Mutating an antibody Fv against a bacterial UPF0033 domain-containing protein

Target, a bacterial UPF0033 domain-containing protein: MDLRGEECPYTFLKARLALEPLPPGARLRVVVDNDTSARDVPRSLAGAGHRVLAIEPGEAGVHVIVVERGGP

Starting Fv: VH: EVQLQESGPGLVKPGGSLSLSCAASGFTYRLQLMSWVRQTPERGLEWVAYIRISFGKSYAPSTVKGRFTVSRDNAKNTLYLQMNSLTSEDTAVYYCAASTSPTHDSLEYWGQGTLVTVSS VL: DIQMTQSPASLSASVGDRVTITCRASENVNNELAWYQQKPGKSPKLLVYNADNLEEGVPSRFSGSGSGTDFSLTISSLQPEDFATYYCQHDDEKSLTFGSGTKLEIK

Folding the sequences together gives this model.
């Protein structure tokens, strides 16, 4: 899921909506292009009951958030 | 088994320089943050540098900014602290610490600490 | 710079007591606060992150609370192994500021 050009709260909201139809345990990769989203989106998704597995570096300024869909 | 191992103790004269290293091993999760924290009985715990690995950015407090530089060798999974222009106030136990959490910046893992003495 | 003020600086208590240690930030830090325990001659150990989340393996008698500027660590029933120094720590994007510590001693 590519969210480059998005800023919070829309980055978090779009990531959360993309997770909802997925079964519990399914993984989503969320691409962001700013440090604020890379710090805040993982924390907000964890607060919504999902499991954040990692923040991986991409190309310069790009971050990949790896998240596992929580239940239900 | 997760381990952080600091380089051995150091003795240096005022005005001198010293480089500390911290080898990380046994981690099954990606390291997100690594830090140097020092301690004296009088001042307690004080962070002196940290690196946010996924962002490729490092930070230091004003008390040591310009004198201490943190760096990381990704290939060796080793954190370094270059300390310059040392004074007796830099005498402390230096800990290496780390986090693997993508959802907080708290320090889950700590080394055993290494003593740095700055004395004539 | 954000300052972290811990209270009390030292505390004496008996096994079985309920103990509360406080930490005050000089400005709003939301829930970005951690608690650490350190025993003499040992490295610090993370107890609580994000104000009220218990680190894995930490006994349930420990709890954290608070948000904004005022935070507390509570030990519901003090055990002999809980005599240590406790530090709060604010973490944000750019800093990892520790409080001055609270030494908990056996009465």
């Amino acid at each position: 899921m590519d969210l480059r050009g998005e800023e919070c709260p829309y980055t978090f909201l779009k990531a959360r909506l993309a997770l909802e139809p997925l079964p519990p345990g399914a993984r989503l990769r969320v691409v962001v292009d700013n440090d604020t989203s890379a710090r805040d989106v993982p924390r907000s998704l964890a607060g919504a009951g999902h499991r954040v597995l990692a923040i991986e570096p991409g190309e310069a300024g790009v971050h990949v958030i790896v998240v596992e869909r929580g239940g239900p | 088994e997760v381990q952080l191992q600091e380089s051995g103790p150091g003795l240096v004269k005022p005005g001198g320089s010293l480089s500390l290293s911290c080898a990380a091993s046994g981690f099954t999760y990606r390291l997100q943050l690594m830090s140097w924290v020092r301690q004296t009985p009088e001042r307690g715990l004080e962070w002196v540098a940290y690196i946010r690995i996924s962002f490729g950015k490092s930070y230091a407090p004003s008390t040591v900014k310009g004198r201490f530089t943190v760096s990381r060798d990704n290939a060796k999974n080793t954190l370094y602290l270059q300390m310059n222009s040392l004074t007796s106030e830099d005498t402390a136990v230096y800990y290496c610490a780390a986090s693997t959490s993508p959802t907080h910046d708290s320090l889950e893992y700590w080394g055993q600490g290494t003593l740095v003495t700055v004395s004539s | 710079d954000i300052q972290m003020t811990q209270s009390p600086a030292s505390l004496s208590a008996s096994v079985g007591d309920r103990v509360t240690i406080t930490c005050r930030a000089s400005e709003n830090v939301n829930n970005e606060l951690a608690w650490y325990q350190q025993k003499p001659g040992k490295s610090p150990k993370l107890l609580v992150y994000n104000a009220d989340n218990l680190e894995e393996g930490v006994p349930s008698r420990f709890s954290g609370s608070g948000s904004g500027t005022d935070f507390s660590l509570t030990i519901s029933s003090l055990q002999p192994e809980d005599f240590a120094t406790y530090y709060c720590q604010h973490d944000d994007e750019k800093s990892l500021t520790f409080g001055s510590g609270t030494k908990l001693e056996i009465k």

All structures here are predicted, and every binding outcome is computed from their interfaces rather than measured.

1. The first step changes H:phenylalanine 55 to histidine, H:aspartate 105 to methionine and L:aspartate 91 to asparagine (H: and L: mark the heavy and light chains, each numbered sequentially; target residues have no prefix). The variant is predicted to bind more weakly than the starting Fv, which remains the template, the best design so far. In the template, H:Phe55 of CDR-H2 rests against Asp35, Ala38, Arg39 and His63. H:Asp105 of CDR-H3 forms salt bridges with Arg39 and Arg43, which L:Asp91 of CDR-L3 only grazes. The variant cannot be placed reliably, perhaps because it gives up both a hydrophobic ring and acids near the arginines.

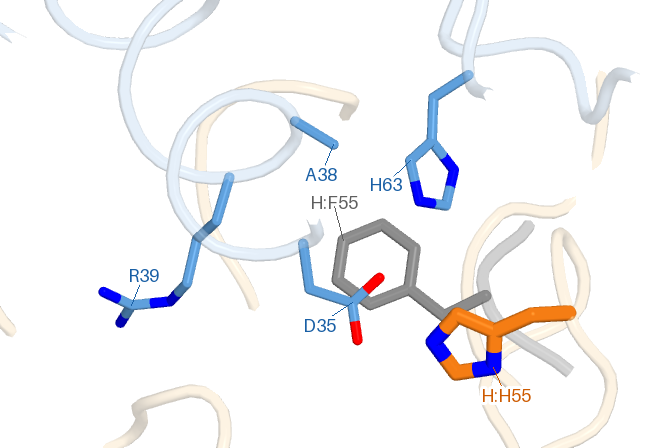
H:phenylalanine 55 to histidine, overlaid on the template pose near Asp35, Ala38, Arg39 and His63, with the old side chain gray, the new one orange and target residues blue. The close-ups each come from a single predicted structure, whose polar contacts are dashed; the text follows the consensus of the predictions, so the two can differ.

2. Changing H:arginine 52 to serine, H:serine 54 to aspartate and H:threonine 103 to lysine is expected to reduce affinity. In the template's CDR-H2, H:Arg52 sits near the similarly charged Arg39, and H:Ser54 brushes Ile55, Pro57 and His63. H:Thr103 of CDR-H3 lies against Pro42, Ala46 and Val52. That nonpolar patch probably suits lysine poorly, but the variant yields no dependable pose to check.

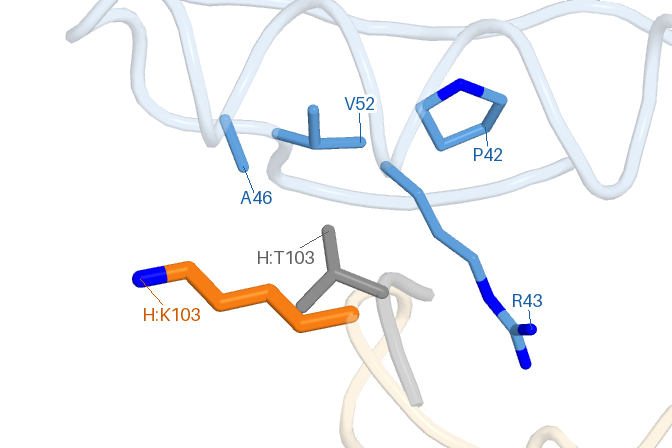
H:threonine 103 to lysine, overlaid on the template pose beside Pro42, Arg43, Ala46 and Val52.

3. With H:proline 102 to leucine, H:threonine 103 to valine and L:glutamate 32 to tyrosine, the Fv is predicted to bind far more tightly and becomes the template. In CDR-H3, H:Leu102 keeps proline's contacts with the strand residues Val52, Ala54 and Ile55 and adds Leu53, while H:Val103 meets Ala46 and Val52. In CDR-L1, L:Tyr32 trades salt bridges to Arg39 and Arg43 for packing against both and against Asp40, with which it also hydrogen-bonds. Elsewhere, hydrogen bonds appear from L:Asn50 to Arg43 and from L:Glu93 to Thr36, and H:Arg30 leaves Pro57. Better nonpolar coverage plausibly contributes, though no single mutation can be credited.

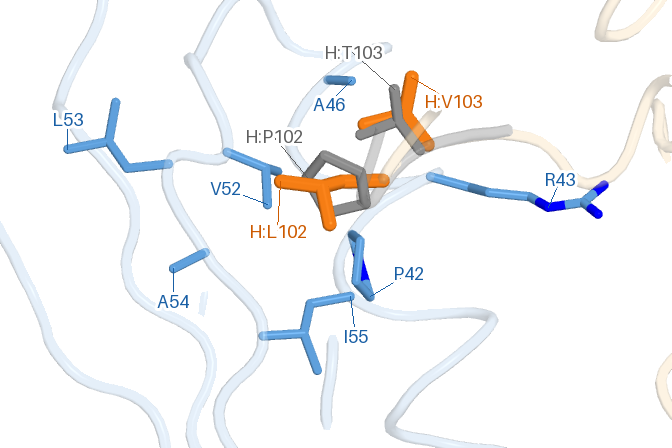
H:proline 102 to leucine and H:threonine 103 to valine, with Pro42, Ala46 and Val52 through Ile55.

4. The single mutation L:tyrosine 32 to arginine scores below the template. Arginine gains a salt bridge to Asp40 and still lies against Arg43, but it loses the packing on Arg39 and brings positive charge close to Arg43. A neutral aromatic ring seems the better neighbor for these arginines.

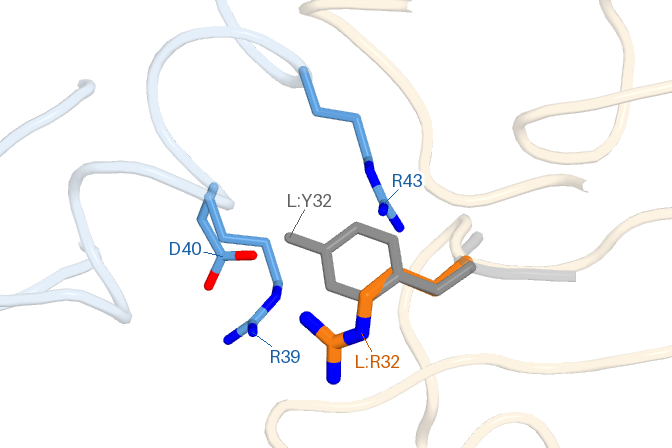
L:tyrosine 32 to arginine, with Arg39, Asp40 and Arg43.

5. The combination of H:phenylalanine 55 to leucine, H:histidine 104 to aspartate and L:aspartate 92 to serine is disfavored by the calculation. H:Leu55 retains Asp35 but no longer reaches Ala38 or His63. Before and after, H:104 in CDR-H3 only skims Arg43, as L:92 in CDR-L3 does Arg39. Lost ring packing is the most visible explanation, although the charge changes may also matter.

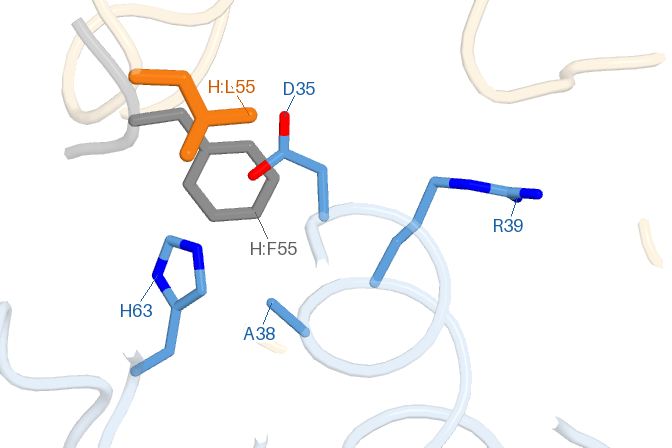
H:phenylalanine 55 to leucine, with Asp35, Ala38, Arg39 and His63.

6. This step takes H:phenylalanine 55 to threonine, H:tyrosine 59 to phenylalanine and L:aspartate 92 to isoleucine, and the result is expected to be a much weaker binder. No trustworthy complex emerges. In the template, H:Tyr59 of CDR-H2 has no consistent target contact and L:Asp92 is marginal. Suspicion therefore falls on threonine, which is probably too small to span Asp35, Ala38 and His63.

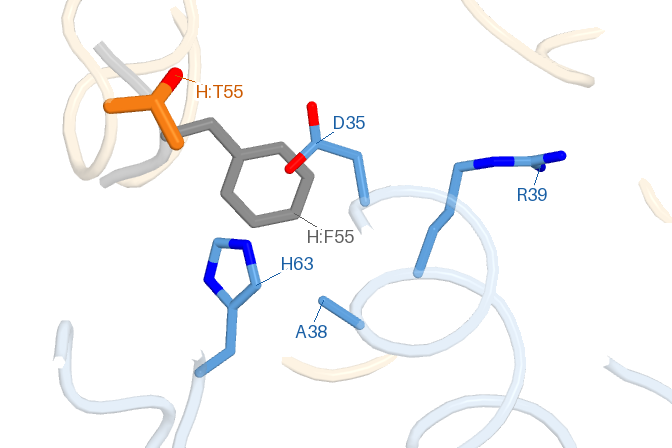
H:phenylalanine 55 to threonine, overlaid on the template pose near Asp35, Ala38, Arg39 and His63.

7. Mutating H:serine 54 to threonine, H:leucine 102 to phenylalanine and L:tyrosine 32 to glutamine is expected to reduce affinity. H:Thr54 loses a faint contact with Pro57. H:Phe102 covers the same strand residues as leucine, so its bulk reaches nothing new. L:Gln32 hydrogen-bonds to Arg39 and stays against Arg43 but gives up Asp40. Losing the tyrosine may be the cost, though this step does not isolate it.

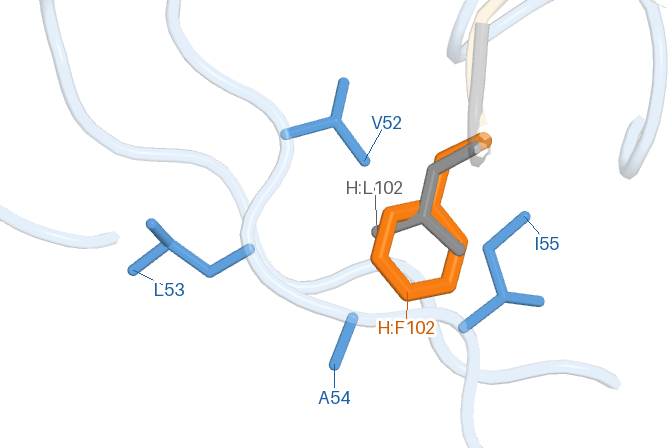
H:leucine 102 to phenylalanine, with Val52, Leu53, Ala54 and Ile55.

8. On its own, L:lysine 94 to tryptophan is expected to enhance affinity, and it joins the template. The lysine in CDR-L3 has no lasting contact, whereas the indole lies against Asp35, Thr36 and Arg39 on the target's helix. This added packing likely drives the gain. The surroundings also shift: L:Asp92 forms a salt bridge with Arg39, H:Arg52 now neighbors Arg43 instead of Arg39, and the hydrogen bonds from L:Asn50 and L:Glu93 disappear.

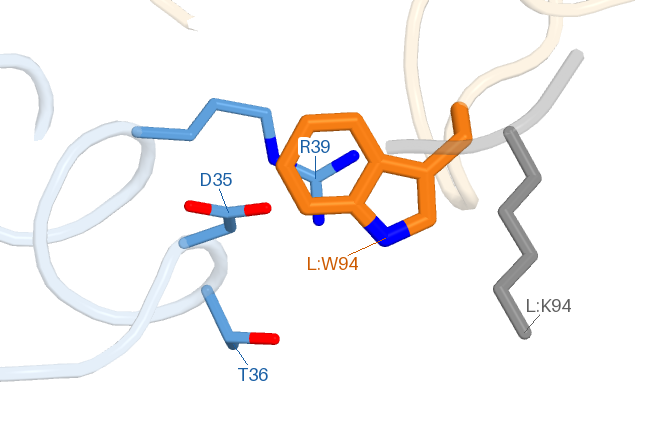
L:lysine 94 to tryptophan, with Asp35, Thr36 and Arg39.

9. A variant carrying H:arginine 52 to lysine, H:histidine 104 to leucine and L:tyrosine 32 to valine scores far below the template. All three original residues sit around Arg43, with L:Tyr32 supplying the packing. A short valine may be unable to replace that ring, but the variant's placement is too uncertain to tell.

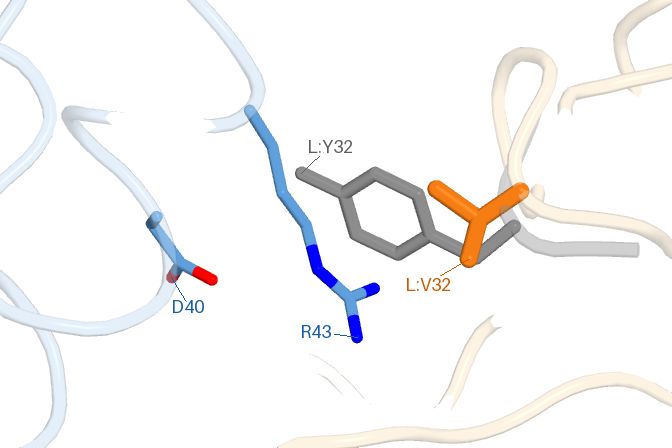
L:tyrosine 32 to valine, overlaid on the template pose beside Asp40 and Arg43.

10. With only L:glutamate 93 to threonine, the Fv is predicted to bind more weakly. Either side chain at this CDR-L3 position makes just glancing contact with Arg39, so the contacts do not explain the drop.

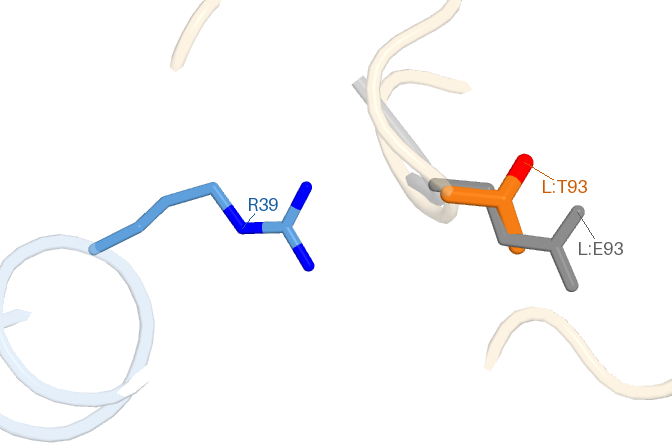
L:glutamate 93 to threonine, with Arg39.

11. Together, H:valine 103 to threonine, H:histidine 104 to tyrosine and L:tryptophan 94 to lysine are strongly disfavored by the calculation. H:Thr103 meets Pro42, Ala46 and Val52, as valine does in the current template, and H:Tyr104 stays at the fringe of Arg43. L:Lys94 surrenders the indole's packing and only grazes Arg39. That arginine also loses its salt bridge to L:Asp92, while gaining contact with L:Glu93 and a nearby positive charge from H:Arg52. Undoing step 8 probably explains part of the loss.

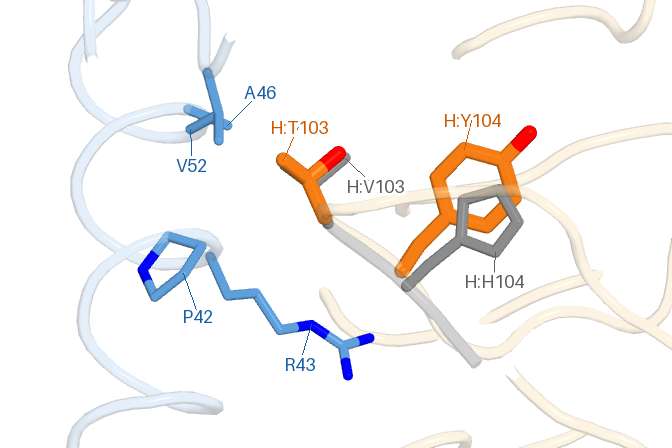
H:valine 103 to threonine and H:histidine 104 to tyrosine, with Pro42, Arg43, Ala46 and Val52.

12. Changing H:arginine 52 to leucine, H:phenylalanine 55 to glutamate and L:tyrosine 32 to lysine is expected to reduce affinity sharply. The prediction settles on no reliable arrangement. Judging from the template, two packed rings give way to potentially repulsive charges, H:Glu55 beside Asp35 and L:Lys32 beside Arg43.

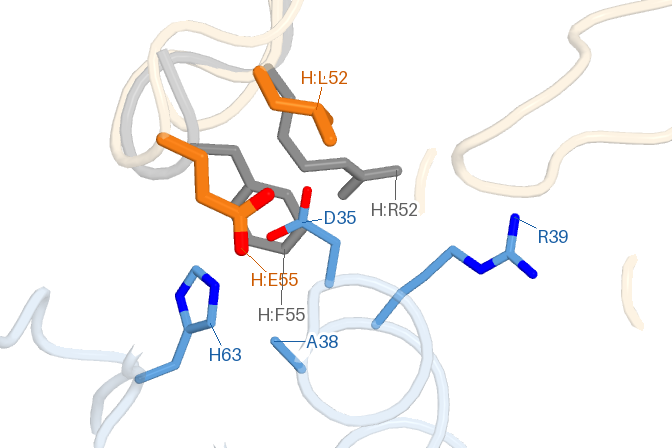
H:phenylalanine 55 to glutamate and H:arginine 52 to leucine, overlaid on the template pose near Asp35, Ala38, Arg39 and His63.

13. The variant with H:arginine 52 to lysine, L:aspartate 92 to lysine and L:glutamate 93 to threonine is expected to be a stronger binder and becomes the template. H:Lys52 makes no consistent target contact, removing a like-charge encounter with Arg43. L:Lys92 loses the salt bridge to Arg39 and merely brushes both arginines, L:Thr93 remains peripheral, and L:Trp94 leaves Thr36. Relief of repulsion at H:52 may help, but the contacts explain the gain only partly. L:Thr93 alone is disfavored in step 10, so its effect is either outweighed here or dependent on its neighbors.

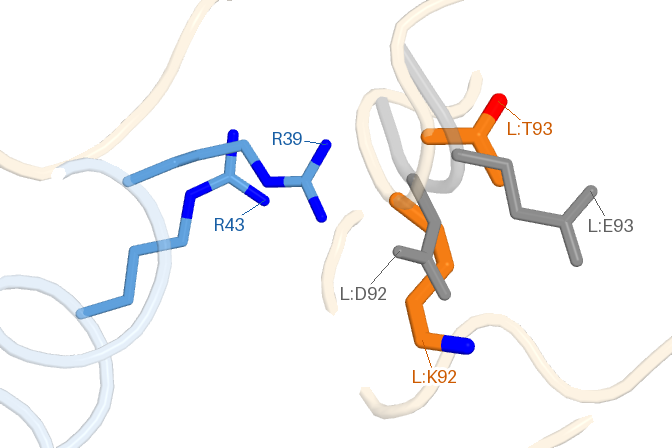
L:aspartate 92 to lysine and L:glutamate 93 to threonine, with Arg39 and Arg43.

14. After mutation of H:valine 103 to threonine, H:histidine 104 to proline and L:lysine 92 to serine, the Fv is predicted to bind far more weakly. Its position on the target is unresolved. Threonine fits against Pro42, Ala46 and Val52 in earlier designs, so distortion of CDR-H3 by proline is a plausible, unproven cause.

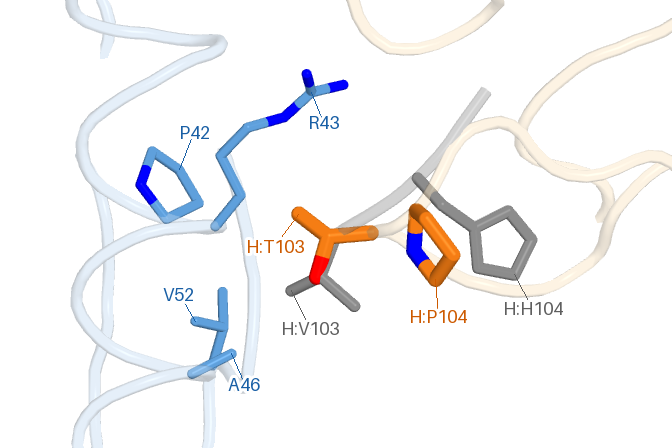
H:valine 103 to threonine and H:histidine 104 to proline, with Pro42, Arg43, Ala46 and Val52.

15. The combination of H:phenylalanine 55 to isoleucine, H:valine 103 to isoleucine and L:tyrosine 32 to arginine scores far below the template. No credible pose is available to inspect. L:Arg32 is already disfavored alone in step 4, and removing the ring against Asp35, Ala38 and His63 may add to the loss. The effect of the larger H:Ile103 cannot be separated out.

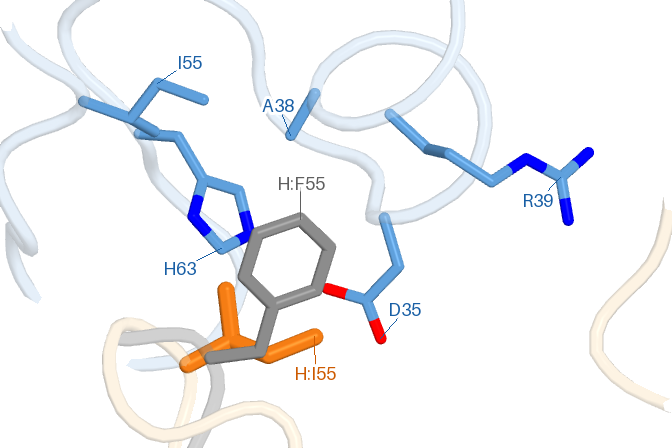
H:phenylalanine 55 to isoleucine, overlaid on the template pose near Asp35, Ala38, Arg39, Ile55 and His63.

The best design overall is the template from step 13: VH: EVQLQESGPGLVKPGGSLSLSCAASGFTYRLQLMSWVRQTPERGLEWVAYIKISFGKSYAPSTVKGRFTVSRDNAKNTLYLQMNSLTSEDTAVYYCAASTSLVHDSLEYWGQGTLVTVSS VL: DIQMTQSPASLSASVGDRVTITCRASENVNNYLAWYQQKPGKSPKLLVYNADNLEEGVPSRFSGSGSGTDFSLTISSLQPEDFATYYCQHDKTWSLTFGSGTKLEIK

It differs from the start by H:Lys52, H:Leu102, H:Val103, L:Tyr32, L:Lys92, L:Thr93 and L:Trp94. Its interface is modelled with confidence, and it is predicted to bind far more tightly than the starting Fv.

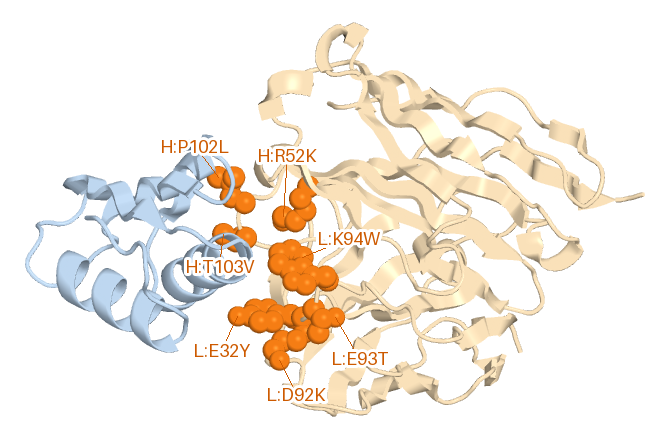
The final complex, with the target pale blue, the binder pale orange and side chains that differ from the start as orange spheres.

Against this target, the predictions favor aliphatic side chains on the nonpolar patch: H:Leu102 along Val52 through Ile55, and H:Val103 against Pro42, Ala46 and Val52. Along the charged helical surface they favor aromatic rings: H:Phe55 on Asp35, Ala38 and nearby His63, L:Trp94 on Asp35 and Arg39, and L:Tyr32 on Arg43. Single mutations support the last two directly. Complementary charges complete the modelled interface, with H:Lys57 pairing with Asp35, and H:Asp105 and L:Asp91 with Arg43.

The calculation disfavors every variant that replaces H:Phe55, L:Tyr32 or L:Trp94. It also argues against positive charge pressed close to Arg43 and, on the weaker evidence of combined mutations, against lysine at H:103 or replacing H:His104. An extra salt bridge is not enough to improve predicted affinity when it comes at the expense of aromatic packing.